The target is a DUF493 domain-containing protein from Cytophagales, or possibly one domain of it.

Target sequence: MSDNFEAFKKKLDDQHDWPTDYLFKFIVPKSRETEVCDFLPKQKIKIKESKKGNYVSVSAMIEMNSSEEVMGIYEKAHKIEGLIAL

Starting nanobody, numbered sequentially along the chain: QVQLVESGGGLVQAGDSLRLSCAASGRTVDIEGMGWFRQAPGKERERVASIESLFGRKDYADSVKGRFTISRDNAKRTLYLQMNTLKPEDTAVYYCAALSADIREYWGQGTQVTVSS

A model of the two together, with the target as the first chain:
């Protein structure tokens, strides 16, 4: 977990009362959107394709029980090459 | 909207270094990710490196890891690609790209990098 992760985790705890609904939003290269289903429930995923077709936005509103759980999702997301977390 | 202008390309010898710059102008506050892509003749465009705003995470294609470094100067609104130990297979048109949170794509016109053996 990077220093940026620890600072962000503290910010999450300062801003949320757990459990709470948390919005995850990622942008991935086209054809990589199915990899997000490895760590987000497919039935809660909303997908939007870029106008030029090179990228896909993947978002989901998920109930999280802690900042640790949220950061775990970001760690999994960062294994996808070219992913941009929002 | 956002305009991207690449510079710094050229003809170099194998083993040389080169630094590309990408100047961003216009409405850049919504940009959440930037990156460098390249396209060699007859090949599909490939991602070389990218950087995201939320965590500052840098991501590199395997073919350039350890040789290329992406960086960003937010005050100058400029993205850089430091390319060390250049190889003939790095020959391509290099494009700067940016993504907004609403997945609008912005692309530069490209700058040619040619690496001779």
């Amino acid at each position: 977990m990077s220093d940026n992760f620890e600072a962000f985790k503290k910010k999450l705890d300062d801003q949320h009362d757990w459990p709470t609904d948390y919005l995850f939003k990622f942008i991935v290269p086209k054809s990589r959107e199915t990899e997000v289903c490895d760590f987000l429930p497919k039935q809660k995923i909303k997908i939007k394709e870029s106008k030029k077709g090179n990228y896909v936005s993947v978002s989901a509103m998920i109930e999280m029980n802690s900042s640790e759980e949220v950061m775990g999702i970001y760690e999994k997301a960062h294994k996808i090459e070219g992913l941009i977390a929002l | 909207q956002v305009q991207l202008v690449e510079s710094g390309g050229g003809l170099v010898q194998a083993g040389d270094s080169l630094r590309l710059s990408c100047a961003a102008s216009g409405r850049t506050v919504d940009i959440e990710g930037m990156g460098w892509f390249r396209q060699a003749p007859g090949k599909e465009r490939e991602r070389v490196a990218s950087i995201e705003s939320l965590f500052g995470r840098k991501d590199y294609a395997d073919s350039v890891k350890g040789r290329f470094t992406i960086s960003r100067d937010n005050a100058k609104r400029t993205l850089y690609l430091q390319m060390n130990t250049l190889k003939p297979e790095d020959t391509a048109v290099y494009y700067c790209a940016a993504l907004s949170a609403d997945i609008r794509e912005y692309w530069g016109q490209g700058t040619q990098v040619t690496v001779s053996s």

All structures and changes in binding described here are computed predictions, not laboratory measurements.

The first mutant changes the binder's glutamate 32 to valine, leucine 54 to valine and glutamate 105 to histidine. Glu32, in CDR1, touches the target's Leu86, and Leu54, in CDR2, rests against its Phe8, Tyr74, Ala85 and Leu86. Glu105, in CDR3, hydrogen-bonds to the target's Ser50 and Asn54. Predicted affinity decreases sharply, so the starting nanobody remains the working design. No reliable pose emerges, and the loss cannot be traced to one substitution.

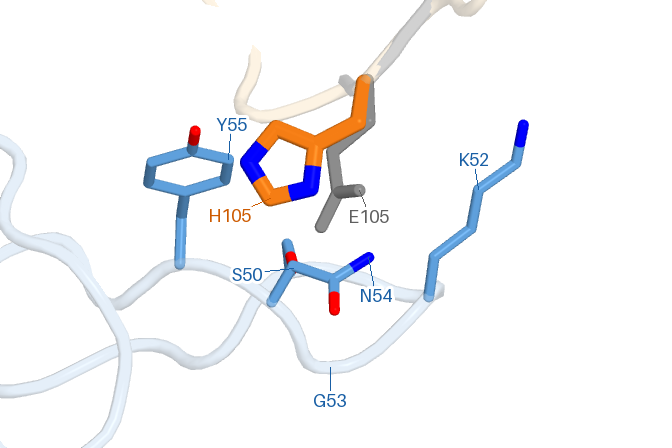
Glutamate 105 to histidine, overlaid on the earlier pose near the target's Ser50, Asn54 and Tyr55, with the old side chain gray, the new one orange and target residues blue. Here and below, any dashes link polar atoms that lie close in one sampled model; a bond that most other predictions lack is treated as absent in the text.

The next mutant changes glycine 33 to leucine, aspartate 102 to glutamate and isoleucine 103 to lysine. Gly33 and Asp102 only graze the target's Ile84 and Lys48, respectively, while Ile103 lies against its Ile27, Lys48, Glu49, Ser50 and Ser57. This is expected to be a much weaker binder and is set aside. Its placement is uncertain, though a charge at 103 or added bulk at 33 could plausibly disturb the fit.

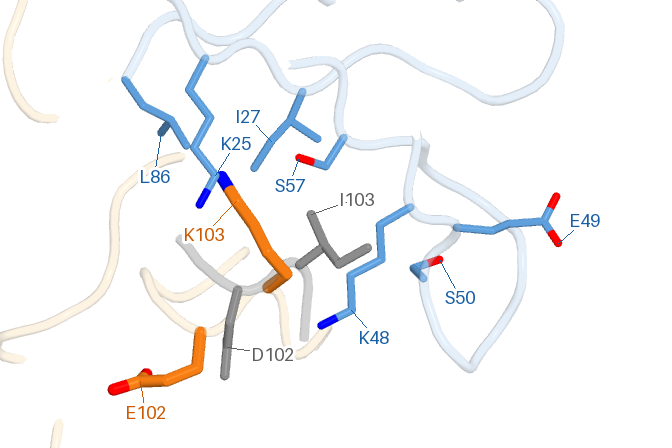
Isoleucine 103 to lysine and aspartate 102 to glutamate, overlaid on the earlier pose near the target's Ile27, Lys48 and Glu49.

Now glutamate 52 goes to leucine, aspartate 59 to tyrosine and isoleucine 103 to glutamate. In CDR2, Glu52 hydrogen-bonds to the target's His78 and Ala85 backbone, and Asp59 to its Gly82 backbone. Ile103 covers the strands around the target's Ile27. Computed binding goes down steeply, and the mutant is dropped. There is no dependable structure to inspect, but lost hydrogen bonds and a charge beside a hydrophobic residue may both contribute.

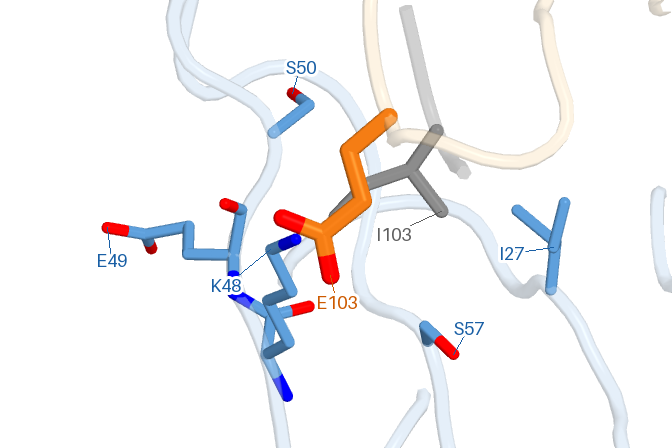
Isoleucine 103 to glutamate, overlaid on the earlier pose near the target's Ile27, Lys48 and Ser50.

Aspartate 102 to glutamine is tested alone, at the CDR3 position that brushes the target's Lys48. Predicted affinity is essentially unchanged, and the working design keeps aspartate. The glutamine makes no consistent contact, suggesting that the charge here contributes little.

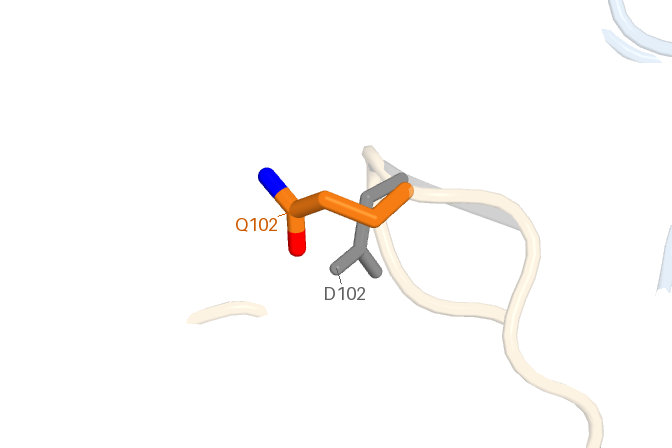
Aspartate 102 to glutamine, with no target residue close enough to draw.

Three CDR2 substitutions follow: serine 50 to valine, leucine 54 to methionine and phenylalanine 55 to tryptophan. The binder's Ser50 skims the target's Gly82, and Leu54 sits by its Phe8 and Tyr74. Phe55 nestles among the target's Phe5, Phe8, Met71, Tyr74, His78 and Ala85, with a backbone hydrogen bond to Asn4. The mutant is predicted to bind far more weakly and is not kept. Val50 reaches the target's Ile84 and Met54 preserves the leucine's contacts, but Trp55 loses Asn4, Phe5 and Ala85. The larger ring may fit poorly, although its effect is not isolated.

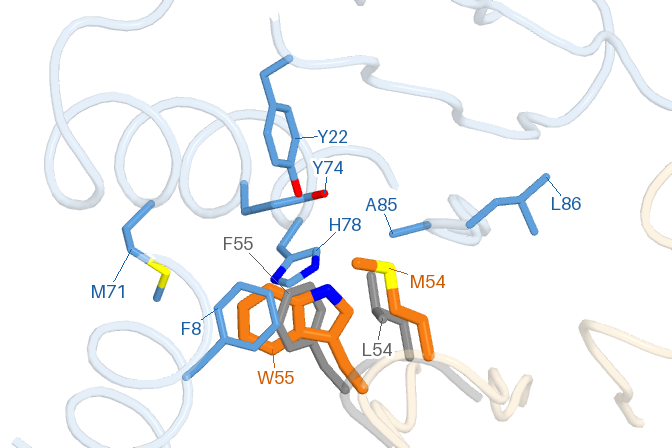
Phenylalanine 55 to tryptophan and leucine 54 to methionine, near the target's Phe8, Met71, Tyr74 and His78.

In CDR3, leucine 99 to isoleucine alters a side chain resting on the target's Ile27 and Tyr55. This mutant is expected to be a stronger binder and becomes the working design. Ile99 touches the same partners, and the binder's Glu52 gains contact with the target's Ala85. The contacts do not clearly explain the gain, but branching nearer the backbone may suit this hydrophobic surface.

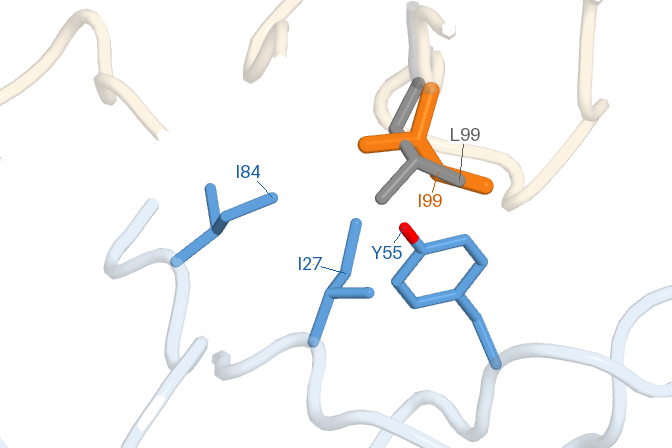
Leucine 99 to isoleucine, beside the target's Ile27, Tyr55 and Ile84.

The opposite exchange, isoleucine 103 to leucine, comes at the position spanning the target's Ile27, Lys48, Glu49, Ser50 and Ser57. Computed binding stays about level, and isoleucine is retained. Leucine reaches all the same residues, though the binder's Glu52 slips off the target's Ala85. This site seems to accept either shape at this size.

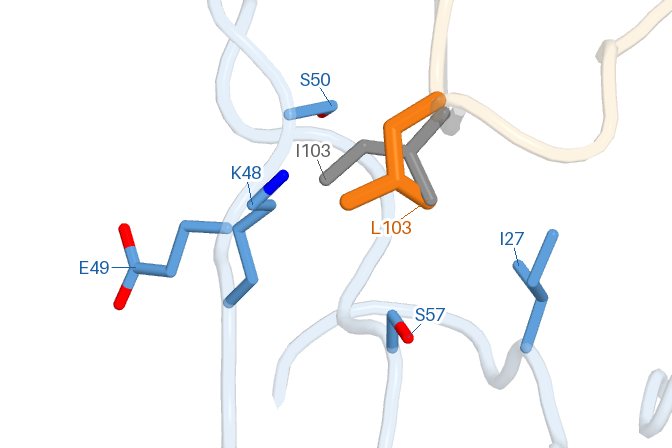
Isoleucine 103 to leucine, against the target's Ile27, Lys48, Glu49, Ser50 and Ser57.

Aspartate 59 to leucine replaces a residue that touches the target's Glu81 and hydrogen-bonds to its Gly82 backbone. Predicted affinity decreases, so aspartate stays. Leucine touches Gly82 but cannot make the hydrogen bond, and the binder's framework Arg47 loses its own contact with Gly82. The polar link to this loop probably matters more than removing a negative charge near Glu81.

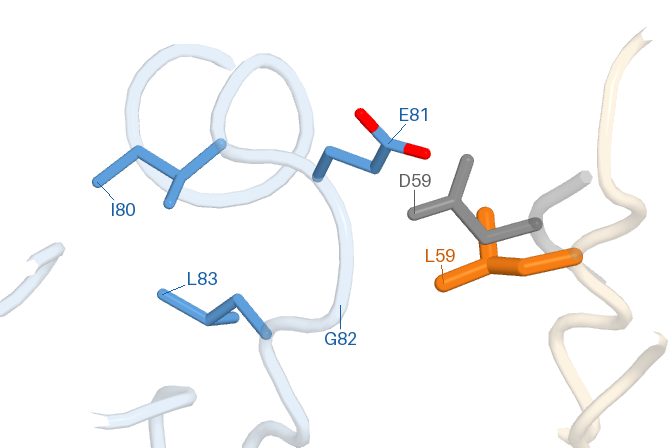
Aspartate 59 to leucine, beside the target's loop from Ile80 to Leu83.

The next mutant combines glutamate 32 to lysine, leucine 54 to lysine and lysine 58 to isoleucine. Glu32 and Leu54 both touch the target's Leu86, with Leu54 also meeting Phe8, Tyr74 and Ala85, while Lys58 has no stable partner. The mutant is predicted to bind more tightly, and all three substitutions enter the working design.

Both new lysines keep the earlier contacts, and Lys54 adds a hydrogen bond to the Leu86 backbone. Ile58 makes no lasting contact, while the binder's Glu52 and Phe55 lose the target's Ala85 and Met71, respectively. Lysine can pack with its hydrocarbon stem while its tip donates a hydrogen bond. Since Leu86 ends the target sequence, its terminal carboxylate may also favor positive neighbors. No single substitution can be given the credit.

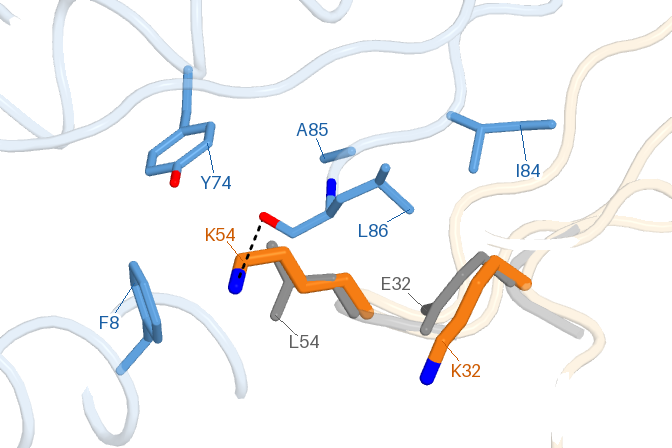
Leucine 54 to lysine and glutamate 32 to lysine, around the target's Phe8, Tyr74, Ala85 and Leu86.

Glutamate 105 to tyrosine is next. The binder's Glu105 lies along the target's Ser50, Lys52, Asn54 and Tyr55, hydrogen-bonding to Ser50 and to both the side chain and backbone of Asn54. Computed binding goes down by a wide margin, and glutamate stays. Tyrosine touches only Tyr55, and the binder's Ile99 and Ile103 lose the target's Tyr55 and Glu49, respectively. A ring apparently cannot replace a carboxylate that accepts several hydrogen bonds.

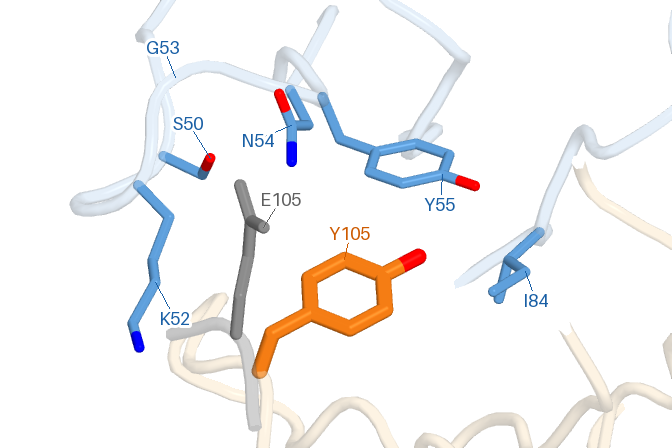
Glutamate 105 to tyrosine, near the target's Ser50, Lys52, Asn54 and Tyr55.

Glutamate 105 to tryptophan replaces the same link to the target's Ser50 and Asn54. This mutant is expected to be a far weaker binder and is discarded. Tryptophan meets the target's Ile27 and Tyr55 and hydrogen-bonds to Ser50, but the bonds to Asn54 vanish and Ile99 again loses Tyr55. New contacts elsewhere, including hydrogen bonds from the binder's Glu52, do not compensate. Both aromatic residues seem to sacrifice the polar network and disturb neighboring packing.

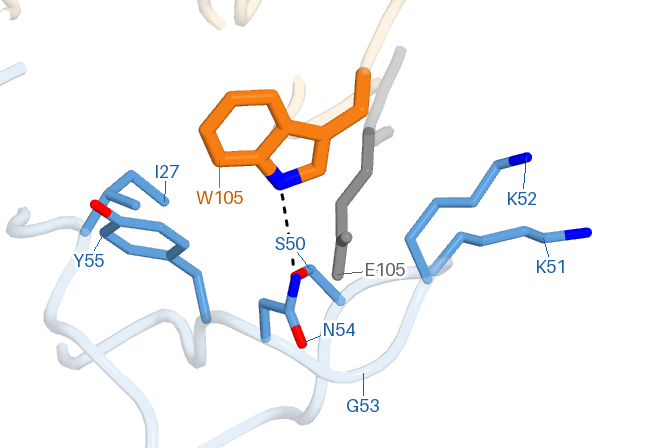
Glutamate 105 to tryptophan, near the target's Ile27, Ser50, Asn54 and Tyr55.

Now serine 53 goes to aspartate, arginine 57 to lysine and arginine 104 to threonine. Only Arg57, in CDR2, has steady contacts, lying against the target's His78 and hydrogen-bonding to the backbone of His78, Ile80 and Leu83. Predicted affinity increases, and the working design takes on all three substitutions. Lys57 keeps the bonds to His78 and Ile80 but not Leu83, while Asp53 and Thr104 find no regular partner. The binder's Phe55 also loses His78. The contacts do not explain this gain, which might instead involve loop shape or overall charge.

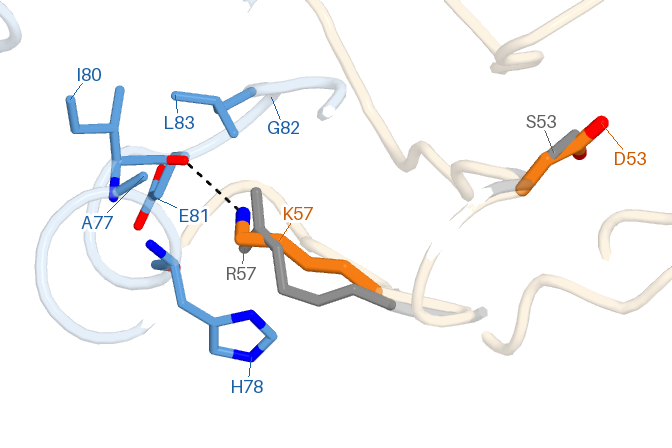
Arginine 57 to lysine and serine 53 to aspartate, with the target's His78, Ile80 and Leu83.

The following mutant changes lysine 32 to serine, glycine 33 to proline and aspartate 59 to glutamate. Lys32 rests on the target's Leu86, Gly33 grazes its Ile84, and Asp59 bonds to its Gly82 backbone. Computed binding goes down, and the substitutions are dropped. Glu59 preserves the aspartate's contacts, but Ser32 and Pro33 only brush the target. The binder's Lys54 and Arg45 lose hydrogen bonds to the target's Leu86 and Asn54, respectively. A shorter side chain and stiffer backbone in CDR1 may loosen the hold on the target's tail.

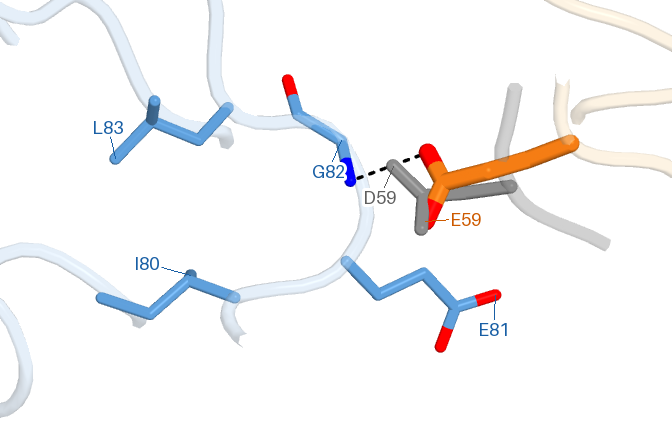
Aspartate 59 to glutamate, beside the target's Glu81 and Gly82.

Serine 50 to threonine, lysine 57 to methionine and isoleucine 103 to valine come together. The binder's Ser50 skims the target's Gly82, Lys57 bonds to its His78 and Ile80 backbone, and Ile103 covers the strands around its Ile27. The mutant is predicted to bind more weakly and is not adopted. Thr50 still only skims Gly82, Met57 touches His78 without hydrogen bonds, and Val103 reaches just the target's Ser50 and Tyr55. Either the missing donor or the reduced packing could be responsible.

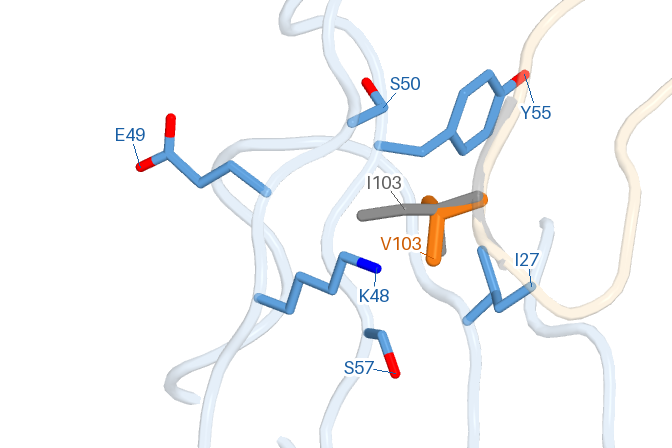
Isoleucine 103 to valine, near the target's Ile27, Lys48, Ser50 and Tyr55.

Next come lysine 54 to serine, phenylalanine 55 to glycine and aspartate 59 to asparagine. Between them, Lys54 and Phe55 cover the target's Phe5, Phe8, Tyr74, Ala85 and Leu86, while Asp59 bonds to Gly82. Predicted affinity decreases greatly, leaving the working design as it is. Ser54 just reaches Ala85, Gly55 has no steady contact, and Asn59 touches Glu81 without the Gly82 bond. Uncovering the aromatic patch is a likely cost, though not the only possible one.

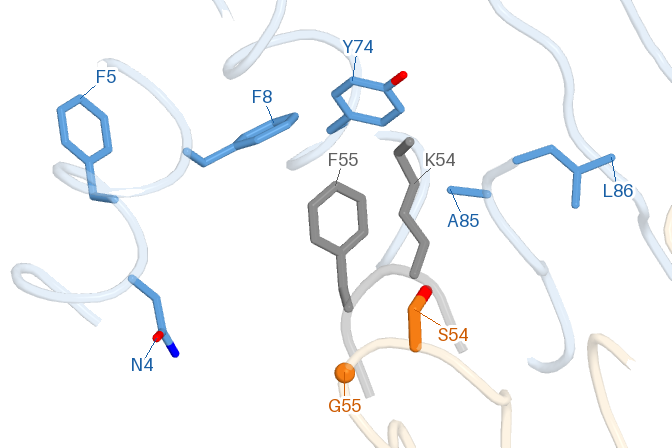
Lysine 54 to serine and phenylalanine 55 to glycine, facing the target's Phe5, Phe8, Tyr74 and Leu86.

Lysine 32 to glutamate, lysine 57 to arginine and isoleucine 99 to leucine restore three starting residues. Lys32 touches the target's Leu86, Lys57 bonds to its His78 and Ile80, and Ile99 meets its Ile27 and Tyr55. This is expected to be a much weaker binder and is set aside. Glu32 still touches Leu86, Arg57 bonds to His78 and Leu83, and Leu99 trades Ile27 for Ile84. The result fits the earlier preference for isoleucine at 99, but does not separate the three effects.

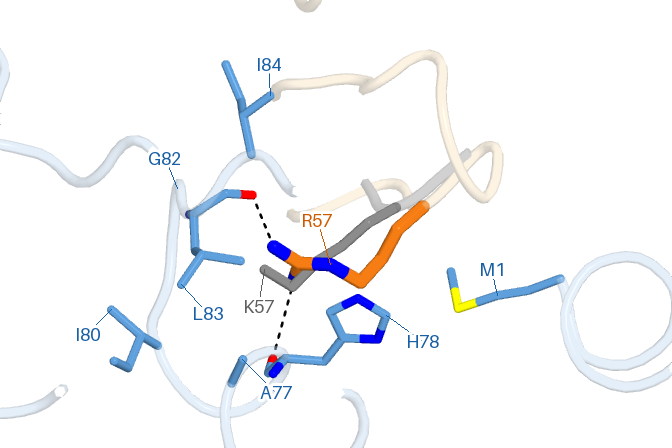
Lysine 57 to arginine, near the target's His78, Ile80 and Leu83.

The best design overall carries leucine 99 to isoleucine, glutamate 32 to lysine, leucine 54 to lysine, lysine 58 to isoleucine, serine 53 to aspartate, arginine 57 to lysine and arginine 104 to threonine. It is predicted to bind far more tightly than the starting nanobody, with a confidently modelled interface.

Final sequence: QVQLVESGGGLVQAGDSLRLSCAASGRTVDIKGMGWFRQAPGKERERVASIEDKFGKIDYADSVKGRFTISRDNAKRTLYLQMNTLKPEDTAVYYCAAISADITEYWGQGTQVTVSS

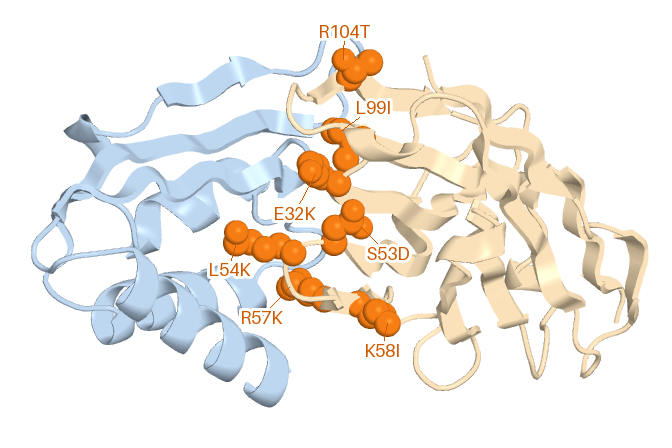
The final complex, with the target pale blue, the binder pale orange and side chains that differ from the start as orange spheres.

In CDR3, the predictions favor isoleucine at 99 against the target's Ile27 and Tyr55, isoleucine or leucine at 103 on the neighboring strands, and glutamate at 105 bonding to the target's Ser50 and Asn54. In CDR2, they favor an acidic side chain at 59, best supported as aspartate, to hydrogen-bond to the target's Gly82 backbone. Nearby, the framework's Arg47, never varied, forms a salt bridge with the target's Glu81.

On evidence from combined substitutions only, the predictions also favor phenylalanine at 55 on the target's aromatic patch, lysines at 32 and 54 around its terminal Leu86, and lysine at 57 donating hydrogen bonds to its His78 and Ile80 backbone. They argue most clearly against aromatic rings at 105 and leucine at 59, and more tentatively against charged or smaller residues at 103, short side chains at 54, and tryptophan or glycine at 55.